The putative nickel-responsive regulator presents a binder with a two-part chemical problem: covering a largely nonpolar sheet bordered by polar side chains, and satisfying the backbone hydrogen bonds along a strand's edge. All structures here, and all verdicts on whether binding rises, falls or holds, are computed rather than measured.

The target sequence is: MNEITRFGVSLPTDLLESFDTQIDKMGYGNRSKAIADLIRNSMIDDAWDTGQGEVVGIVTMVYDHHTSDTVNKLLTLQHDSHVTIYSTMHIHLDHDNCLEILAIRGSPAEVRKFSDATKSVRGVKHSGLVVTSKEL

The starting 93-residue minibinder, our first baseline, is: GEEEKEEEILEQILDKVEKYMLEVIVNIGDQPEEKISDEDKAIVKLFIENADEIKKTIRKTVKNYLKAVNGKEAKKEIEVEFRFNDKDLKKAQ

Co-folded model of the target and the binder:
């Protein structure tokens, strides 16, 4: 609702600095937004067996399709993931690079895990994620 | 200029993405209601409600890529491959 509650925590400095670096890379504007999302995700994970919600997301990525290690890792990730891949759009940007757009479904945690894993594949140069608002 | 070429490539990509999203919406909408899964409804809702945000995300991703190549050639004839549902690969038309 409209009410905001404030609380304080004590954290090891190195942990907090690492967290701040990570959430900046993820595009959060401040700690409060990032912490609220972590709390929501933790509560979703705890309710997994009781009828959890699912989200639909669009993952975009640019990668070098001539590097067989990259393509094979992406295919393995997609095959082994717990997300459902509804559709794939594959666009050749130049001789070396492809834009791939995946429409996927899964829990918020699984969708974010898939997106983060995709970013981590060597040869993936750019990526983005759009998810639906929660109403599942 | 090079910015004009970049915008042509980007517009071509965004046009193809928009056509793809529309094709998915129409193909699902042509099915009998009892055959439309909850997953199908979710992807249609995603595309309808988020088309502008999806295109904005693609625009950012492609622009970052195009700036990184610093005017090197992008493929002038964009190939598009569709895969609708996990089991099938659909060819671009």
């Amino acid at each position: 609702m409209n009410e905001i509650t404030r609380f304080g925590v004590s954290l090891p400095t190195d942990l907090l600095e690492s967290f701040d670096t990570q959430i900046d890379k993820m595009g959060y504007g401040n700690r409060s937004k990032a912490i609220a999302d972590l709390i929501r995700n933790s509560m979703i994970d705890d309710a997994w067996d009781t009828g959890q919600g699912e989200v639909v997301g669009i993952v975009t990525m640019v990668y070098d399709h001539h590097t067989s290690d990259t393509v094979n890792k992406l295919l393995t990730l997609q095959h082994d993931s717990h997300v459902t891949i509804y559709s794939t759009m594959h666009i050749h940007l130049d001789h070396d690079n492809c834009l791939e757009i995946l429409a996927i479904r899964g829990s918020p945690a699984e969708v974010r895990k898939f997106s983060d894993a995709t970013k981590s594949v060597r040869g993936v140069k750019h990526s983005g994620l759009v998810v639906t608002s929660k109403e599942l | 200029g090079e910015e004009e070429k970049e915008e042509e490539i980007l517009e071509q990509i965004l046009d193809k993405v928009e056509k793809y999203m529309l094709e998915v919406i129409v193909n699902i909408g042509d099915q009998p209601e009892e055959k439309i899964s909850d997953e199908d409804k979710a992807i249609v809702k995603l595309f309808i409600e988020n088309a502008d945000e999806i295109k904005k995300t693609i625009r950012k991703t492609v622009k970052n890529y195009l700036k990184a190549v610093n005017g090197k050639e992008a493929k002038k004839e964009i190939e598009v491959e569709f895969r609708f549902n996990d089991k099938d690969l659909k060819k671009a038309q």

Do V17H and E39Y make this a weaker binder? Yes, it is predicted to be weaker. In the binder's first helix, His17 still meets target Met89, but brings a polar ring to a greasy contact. In the second helix, Tyr39 trades a salt bridge with target Arg105 for a hydrogen bond to target Glu54, and the pose shifts. Either mutation could be responsible.

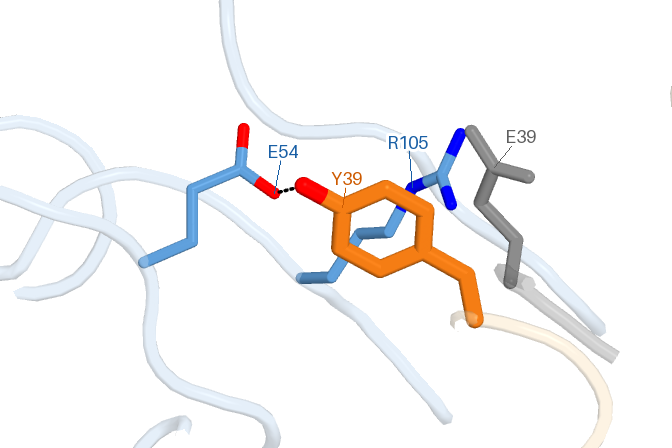
E39Y near target Glu54 and Arg105, with the old binder laid onto the new pose, the old side chain gray, the new orange and target residues blue. Each close-up shows one of several predicted models, with close polar atoms joined by dashes; a bond that most other predictions lack is treated as absent in the text.

Does the I78L, R83K variant bind more tightly or more loosely than the baseline? Neither; it is expected to bind about as well. Binder loop residue 78 goes from resting on target Ile91 to grazing it, while strand residue 83 keeps its backbone bond to target Thr88, as suits a conservative swap.

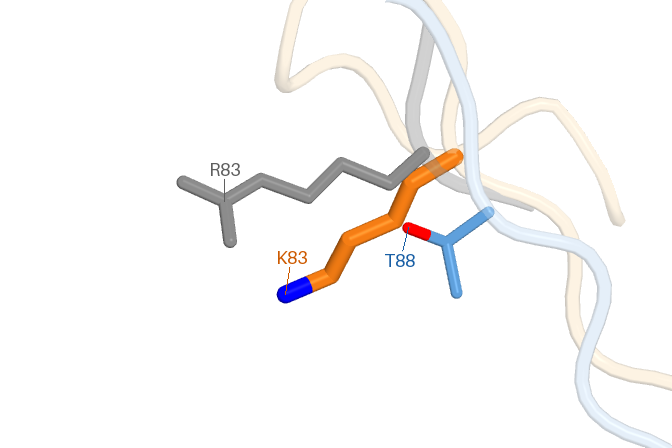
R83K beside target Thr88.

Would I43V, E49D and E81Q tighten or loosen the grip? Loosen it, by prediction. In the binder's second helix, the smaller Val43 still meets target Tyr86, and position 49 remains without a steady partner. Strand residue Gln81 keeps its backbone bond to target His90 and adds contact with His92. These contacts do not explain the loss.

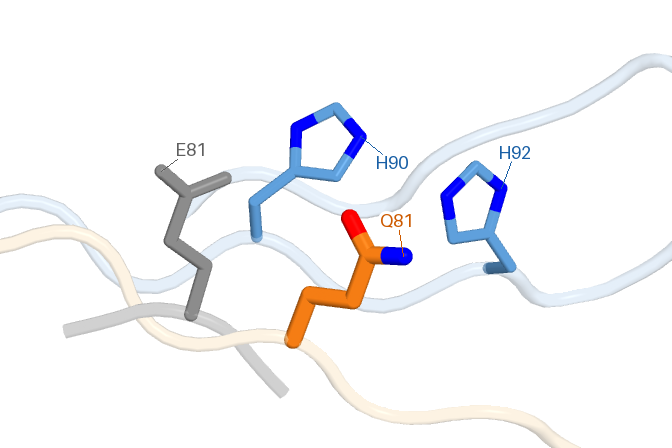
E81Q beside target His90 and His92.

Is pairing E81M with R83M harmful or helpful? Harmful to predicted binding. Both binder strand positions make backbone bonds in the baseline, to target His90 and Thr88, but the variant cannot be placed reliably. Methionine retains those backbone groups, so losing charged side chains may be the trouble.

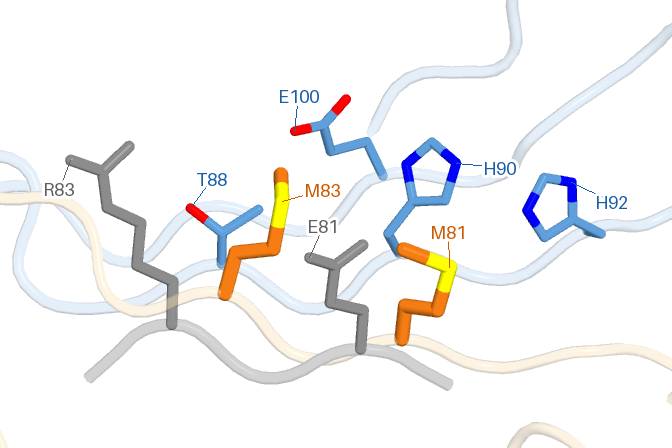
E81M and R83M laid onto the earlier pose, near target Thr88, His90, His92 and Glu100.

Tighter or looser binding after M21E and G29P? Looser, as modelled, with no dependable arrangement of the complex. Neither first-helix position has a steady target contact in the baseline. A new charge or a helix-breaking proline may unsettle the binder's own fold.

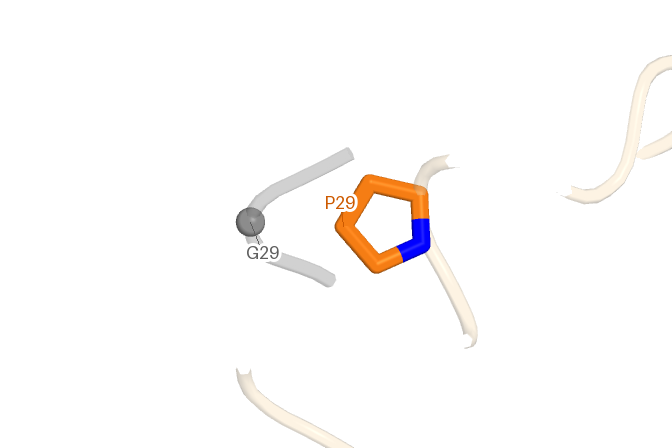
G29P laid onto the earlier pose, with no target residue close enough to draw.

Would L46A and Y65M disrupt binding? Yes, predicted binding suffers, and the binder's placement becomes uncertain. In the baseline's second helix, Leu46 covers target Val56 and Ile58, while Tyr65 lies against target Val62 and Leu93 and hydrogen-bonds to Asp94. Lost nonpolar bulk and the missing aromatic ring with its hydroxyl are both plausible causes.

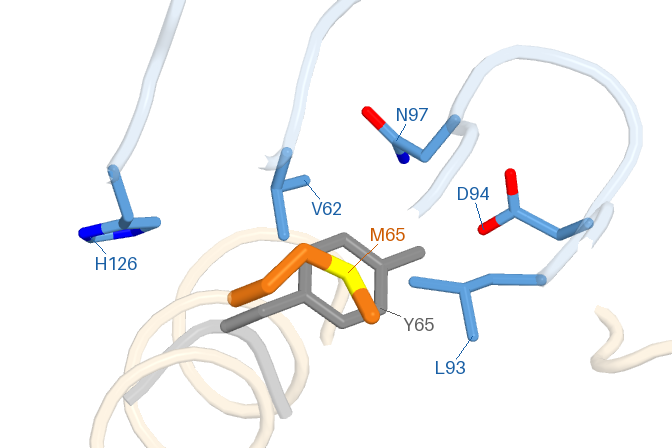
Y65M among target Val62, Leu93, Asp94, Asn97 and His126.

Do A68S and V80L weaken the binder? No, computed binding is essentially unchanged. Ser68 in the second helix turns a faint contact with target His126 into a hydrogen bond, while binder loop residue 80 keeps target Ile91 but loses Met89. Gain and loss may cancel, and the baseline stays.

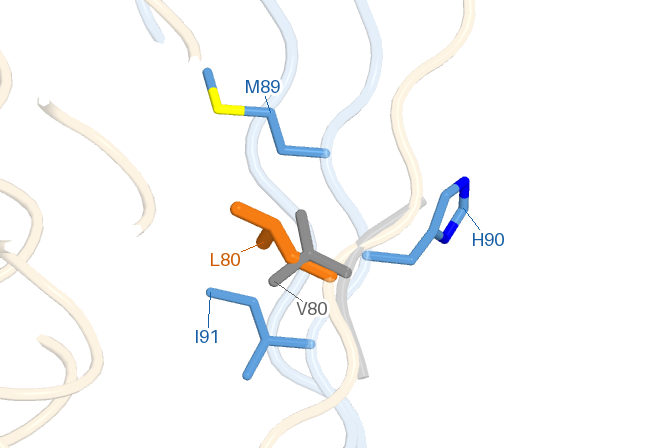
V80L near target Met89, His90 and Ile91.

Does the V62T, K75R variant hold the target more tightly or more loosely? More loosely, the prediction says. Binder helix position 62 only brushes target Leu99 either way. Loop residue 75 keeps its backbone bond to target Leu93, but its packing moves from His92 to Leu93 and Asp94. The contacts offer no clear cause.

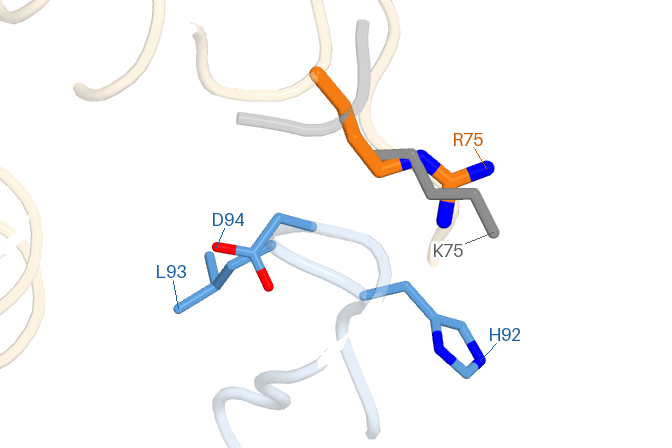
K75R near target His92, Leu93 and Asp94.

Would V17A and K45H tighten or loosen the grip? They are expected to loosen it, and no trustworthy pose emerges. Binder Val17 rests on target Met89 in the baseline, whereas second-helix Lys45 has no steady partner. Shrinking a nonpolar contact is the likelier cause, though it is not tested alone.

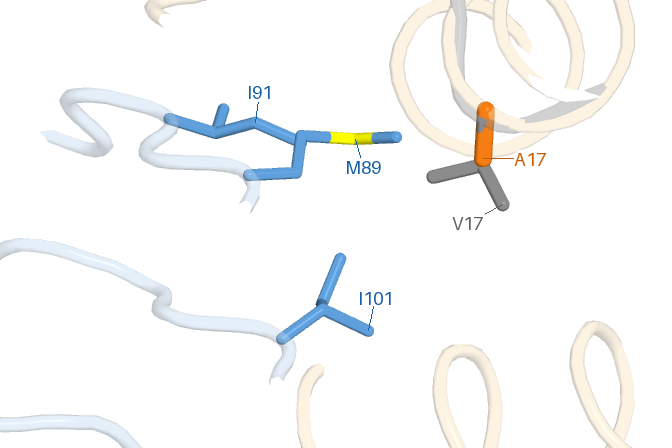
V17A near target Met89, Ile91 and Ile101.

Is Y20W with L46F harmful or helpful? Helpful, by prediction, and this variant becomes the baseline. First-helix Trp20 keeps tyrosine's hydrogen bond to target Ser87 and contact with Met89, and also reaches Ile101 and Ala103. Binder Phe46 extends beyond target Val56 and Ile58 to Gly57, Val130, Val131 and Thr132. The pose shifts, and the larger side chains together seem to cover the nonpolar sheet more fully.

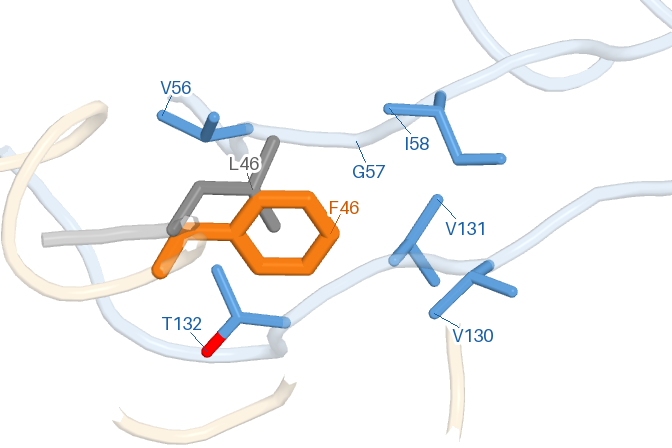
L46F among target Val56, Gly57, Ile58, Val130, Val131 and Thr132.

Tighter or looser after T61V and N64A? Tighter, as computed, so both are carried forward. In the second helix, Val61 exchanges a hydrogen bond to target Thr60 for packing against it and Ser127, and both mutated positions still touch target His126. Less polar side chains may be cheaper to bury here, since they shed water more readily.

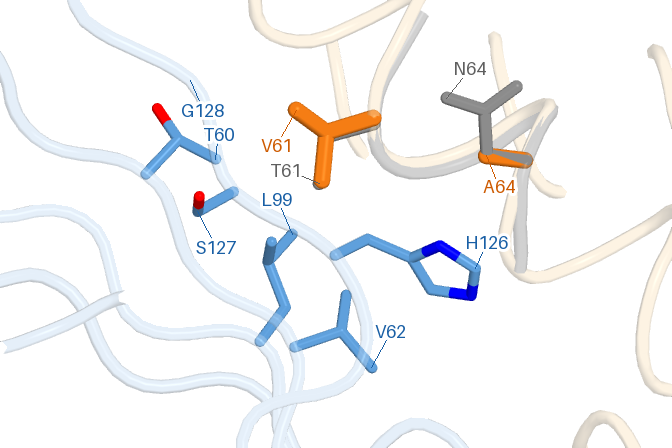
T61V and N64A near target Thr60, His126 and Ser127.

Would A68T and R83K disrupt binding? No, modelled binding looks about the same, and neither is kept. Binder position 68 still only skims target His126. Binder Lys83 loses arginine's salt bridge to target Glu100 but keeps the backbone pairing with Thr88 and adds a hydrogen bond to Ser87, perhaps in compensation.

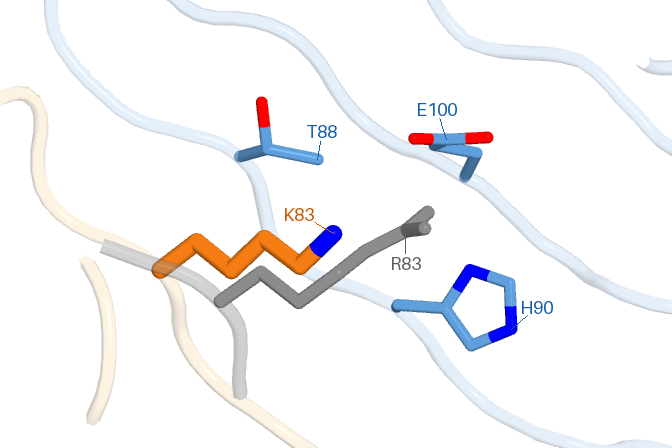
R83K near target Thr88, His90 and Glu100.

Do W20I, R83T and D88L make a weaker binder? Yes, weaker in the prediction. Binder Ile20 retains only target Met89 from tryptophan's broad footprint, losing the Ser87 hydrogen bond. Binder Thr83 gives up the salt bridge to target Glu100, and third-helix position 88 still lacks a steady contact. The pose shifts, and losing the ring is a likely contributor.

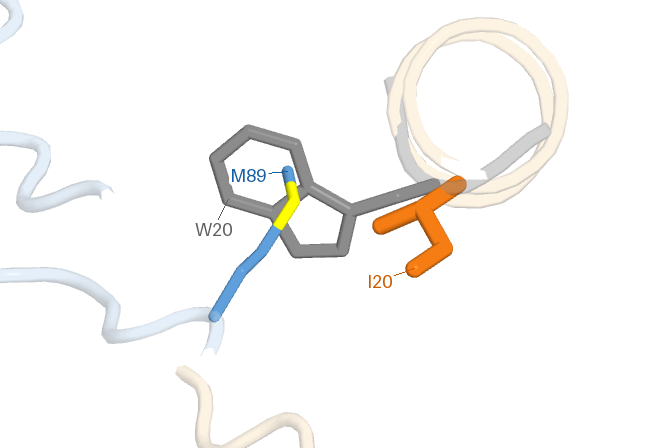
W20I beside target Met89, with the old binder laid onto the new pose.

Is I13W with D88Y harmful or helpful? Very harmful to predicted binding. First-helix residue 13 leaves target Ile91 for Leu93, binder Tyr88 scarcely reaches target Tyr86, and binder Asp40 loses its hydrogen bond to that tyrosine. The rings may fit poorly, although the contacts hardly account for so large a drop.

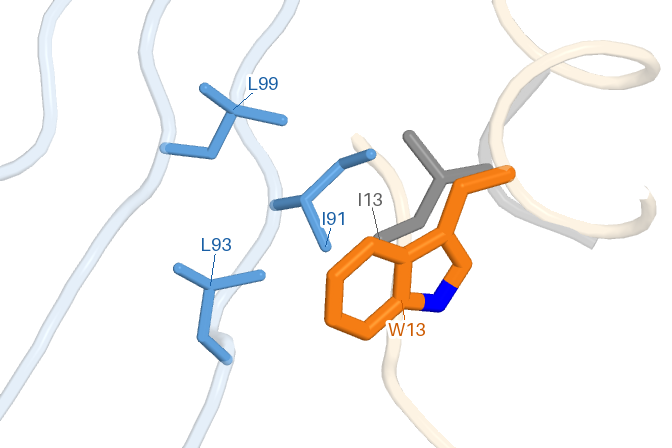
I13W near target Ile91, Leu93 and Leu99.

Does the F46L, Y65S variant bind more tightly or more loosely than the baseline? Far more loosely, as modelled. Binder Leu46 lets go of target Val130 and Val131, while binder Ser65 keeps only target Val62, losing the Asp94 hydrogen bond. The pose shifts, and binder Lys75 loses its backbone bond to target Leu93. Both rings may help anchor the second helix.

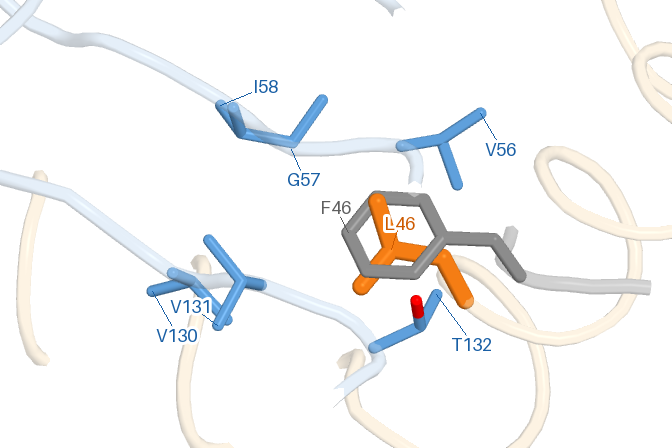
F46L among target Val56, Gly57, Ile58, Val130, Val131 and Thr132.

Would A42L, I43L and A74V tighten or loosen the grip? They are predicted to tighten it, and all three join the baseline. Second-helix Leu42 settles against target Val56, which alanine only grazes, and reaches Leu136. Binder Leu43 keeps target Val56 and Tyr86, and loop residue Val74 hardly touches target Leu93. Added nonpolar coverage from position 42 is a plausible explanation, but no variant isolates it.

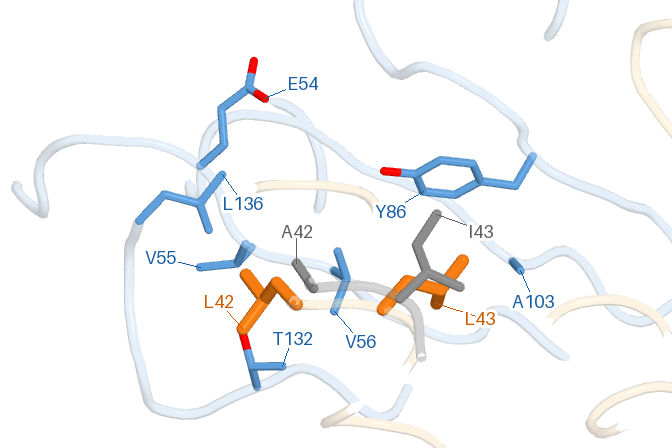
I43L and A42L near target Val56, Tyr86 and Leu136.

Tighter or looser binding after I78L and D88A? Tighter, as computed, and both are kept. Binder Leu78 stays on target Ile91, while binder Ala88 rests against target Tyr86, where aspartate has no steady contact. Since I78L makes little difference alongside R83K, replacing a charge with a methyl group may matter more, although the baselines differ.

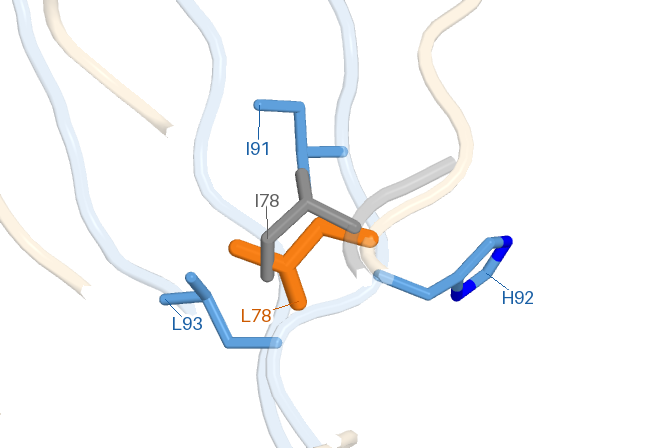
I78L near target Ile91, His92 and Leu93, with the old binder laid onto the new pose.

This last variant is the best overall, with a confidently modelled interface and far better predicted binding than the start. It carries Y20W, A42L, I43L, L46F, T61V, N64A, A74V, I78L and D88A.

Its sequence is: GEEEKEEEILEQILDKVEKWMLEVIVNIGDQPEEKISDEDKLLVKFFIENADEIKKTIRKVVKAYLKAVNGKEVKKELEVEFRFNDKALKKAQ

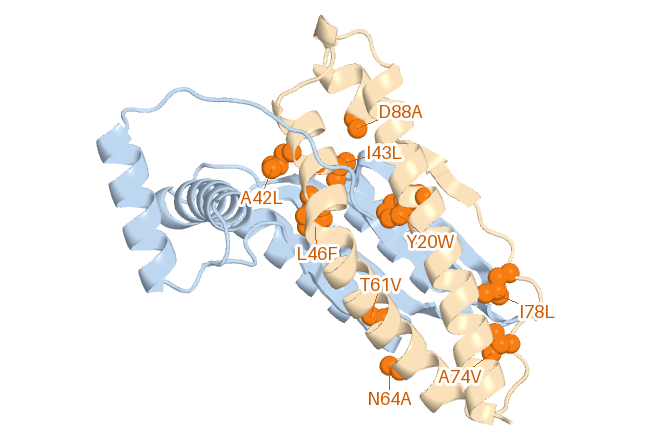
The final complex, with the target pale blue, the binder pale orange and side chains that differ from the start as orange spheres.

For this target, the predictions favor broad nonpolar coverage with well-placed aromatics: binder Trp20 over target Met89, Ile101 and Ala103 with a hydrogen bond to Ser87, binder Phe46 spanning target Val56, Ile58 and Val130, and binder Tyr65 hydrogen-bonded to target Asp94. Around these they favor aliphatic side chains at binder positions 13, 17, 42, 43, 61 and 78, and alanine at 64 and 88. Binder residues 75, 81, 83 and 85 pair their backbones with target Leu93, His90, Thr88 and Tyr86, with glutamate at binder position 81 and a positive charge at 83 apparently preferred. Because mutations come in groups, these individual preferences remain inferences. The predictions argue against shrinking the aromatic anchors, making binder position 17 smaller or polar, stripping the strand's charges, putting proline in the first helix, or placing bulky rings at binder positions 13 and 88.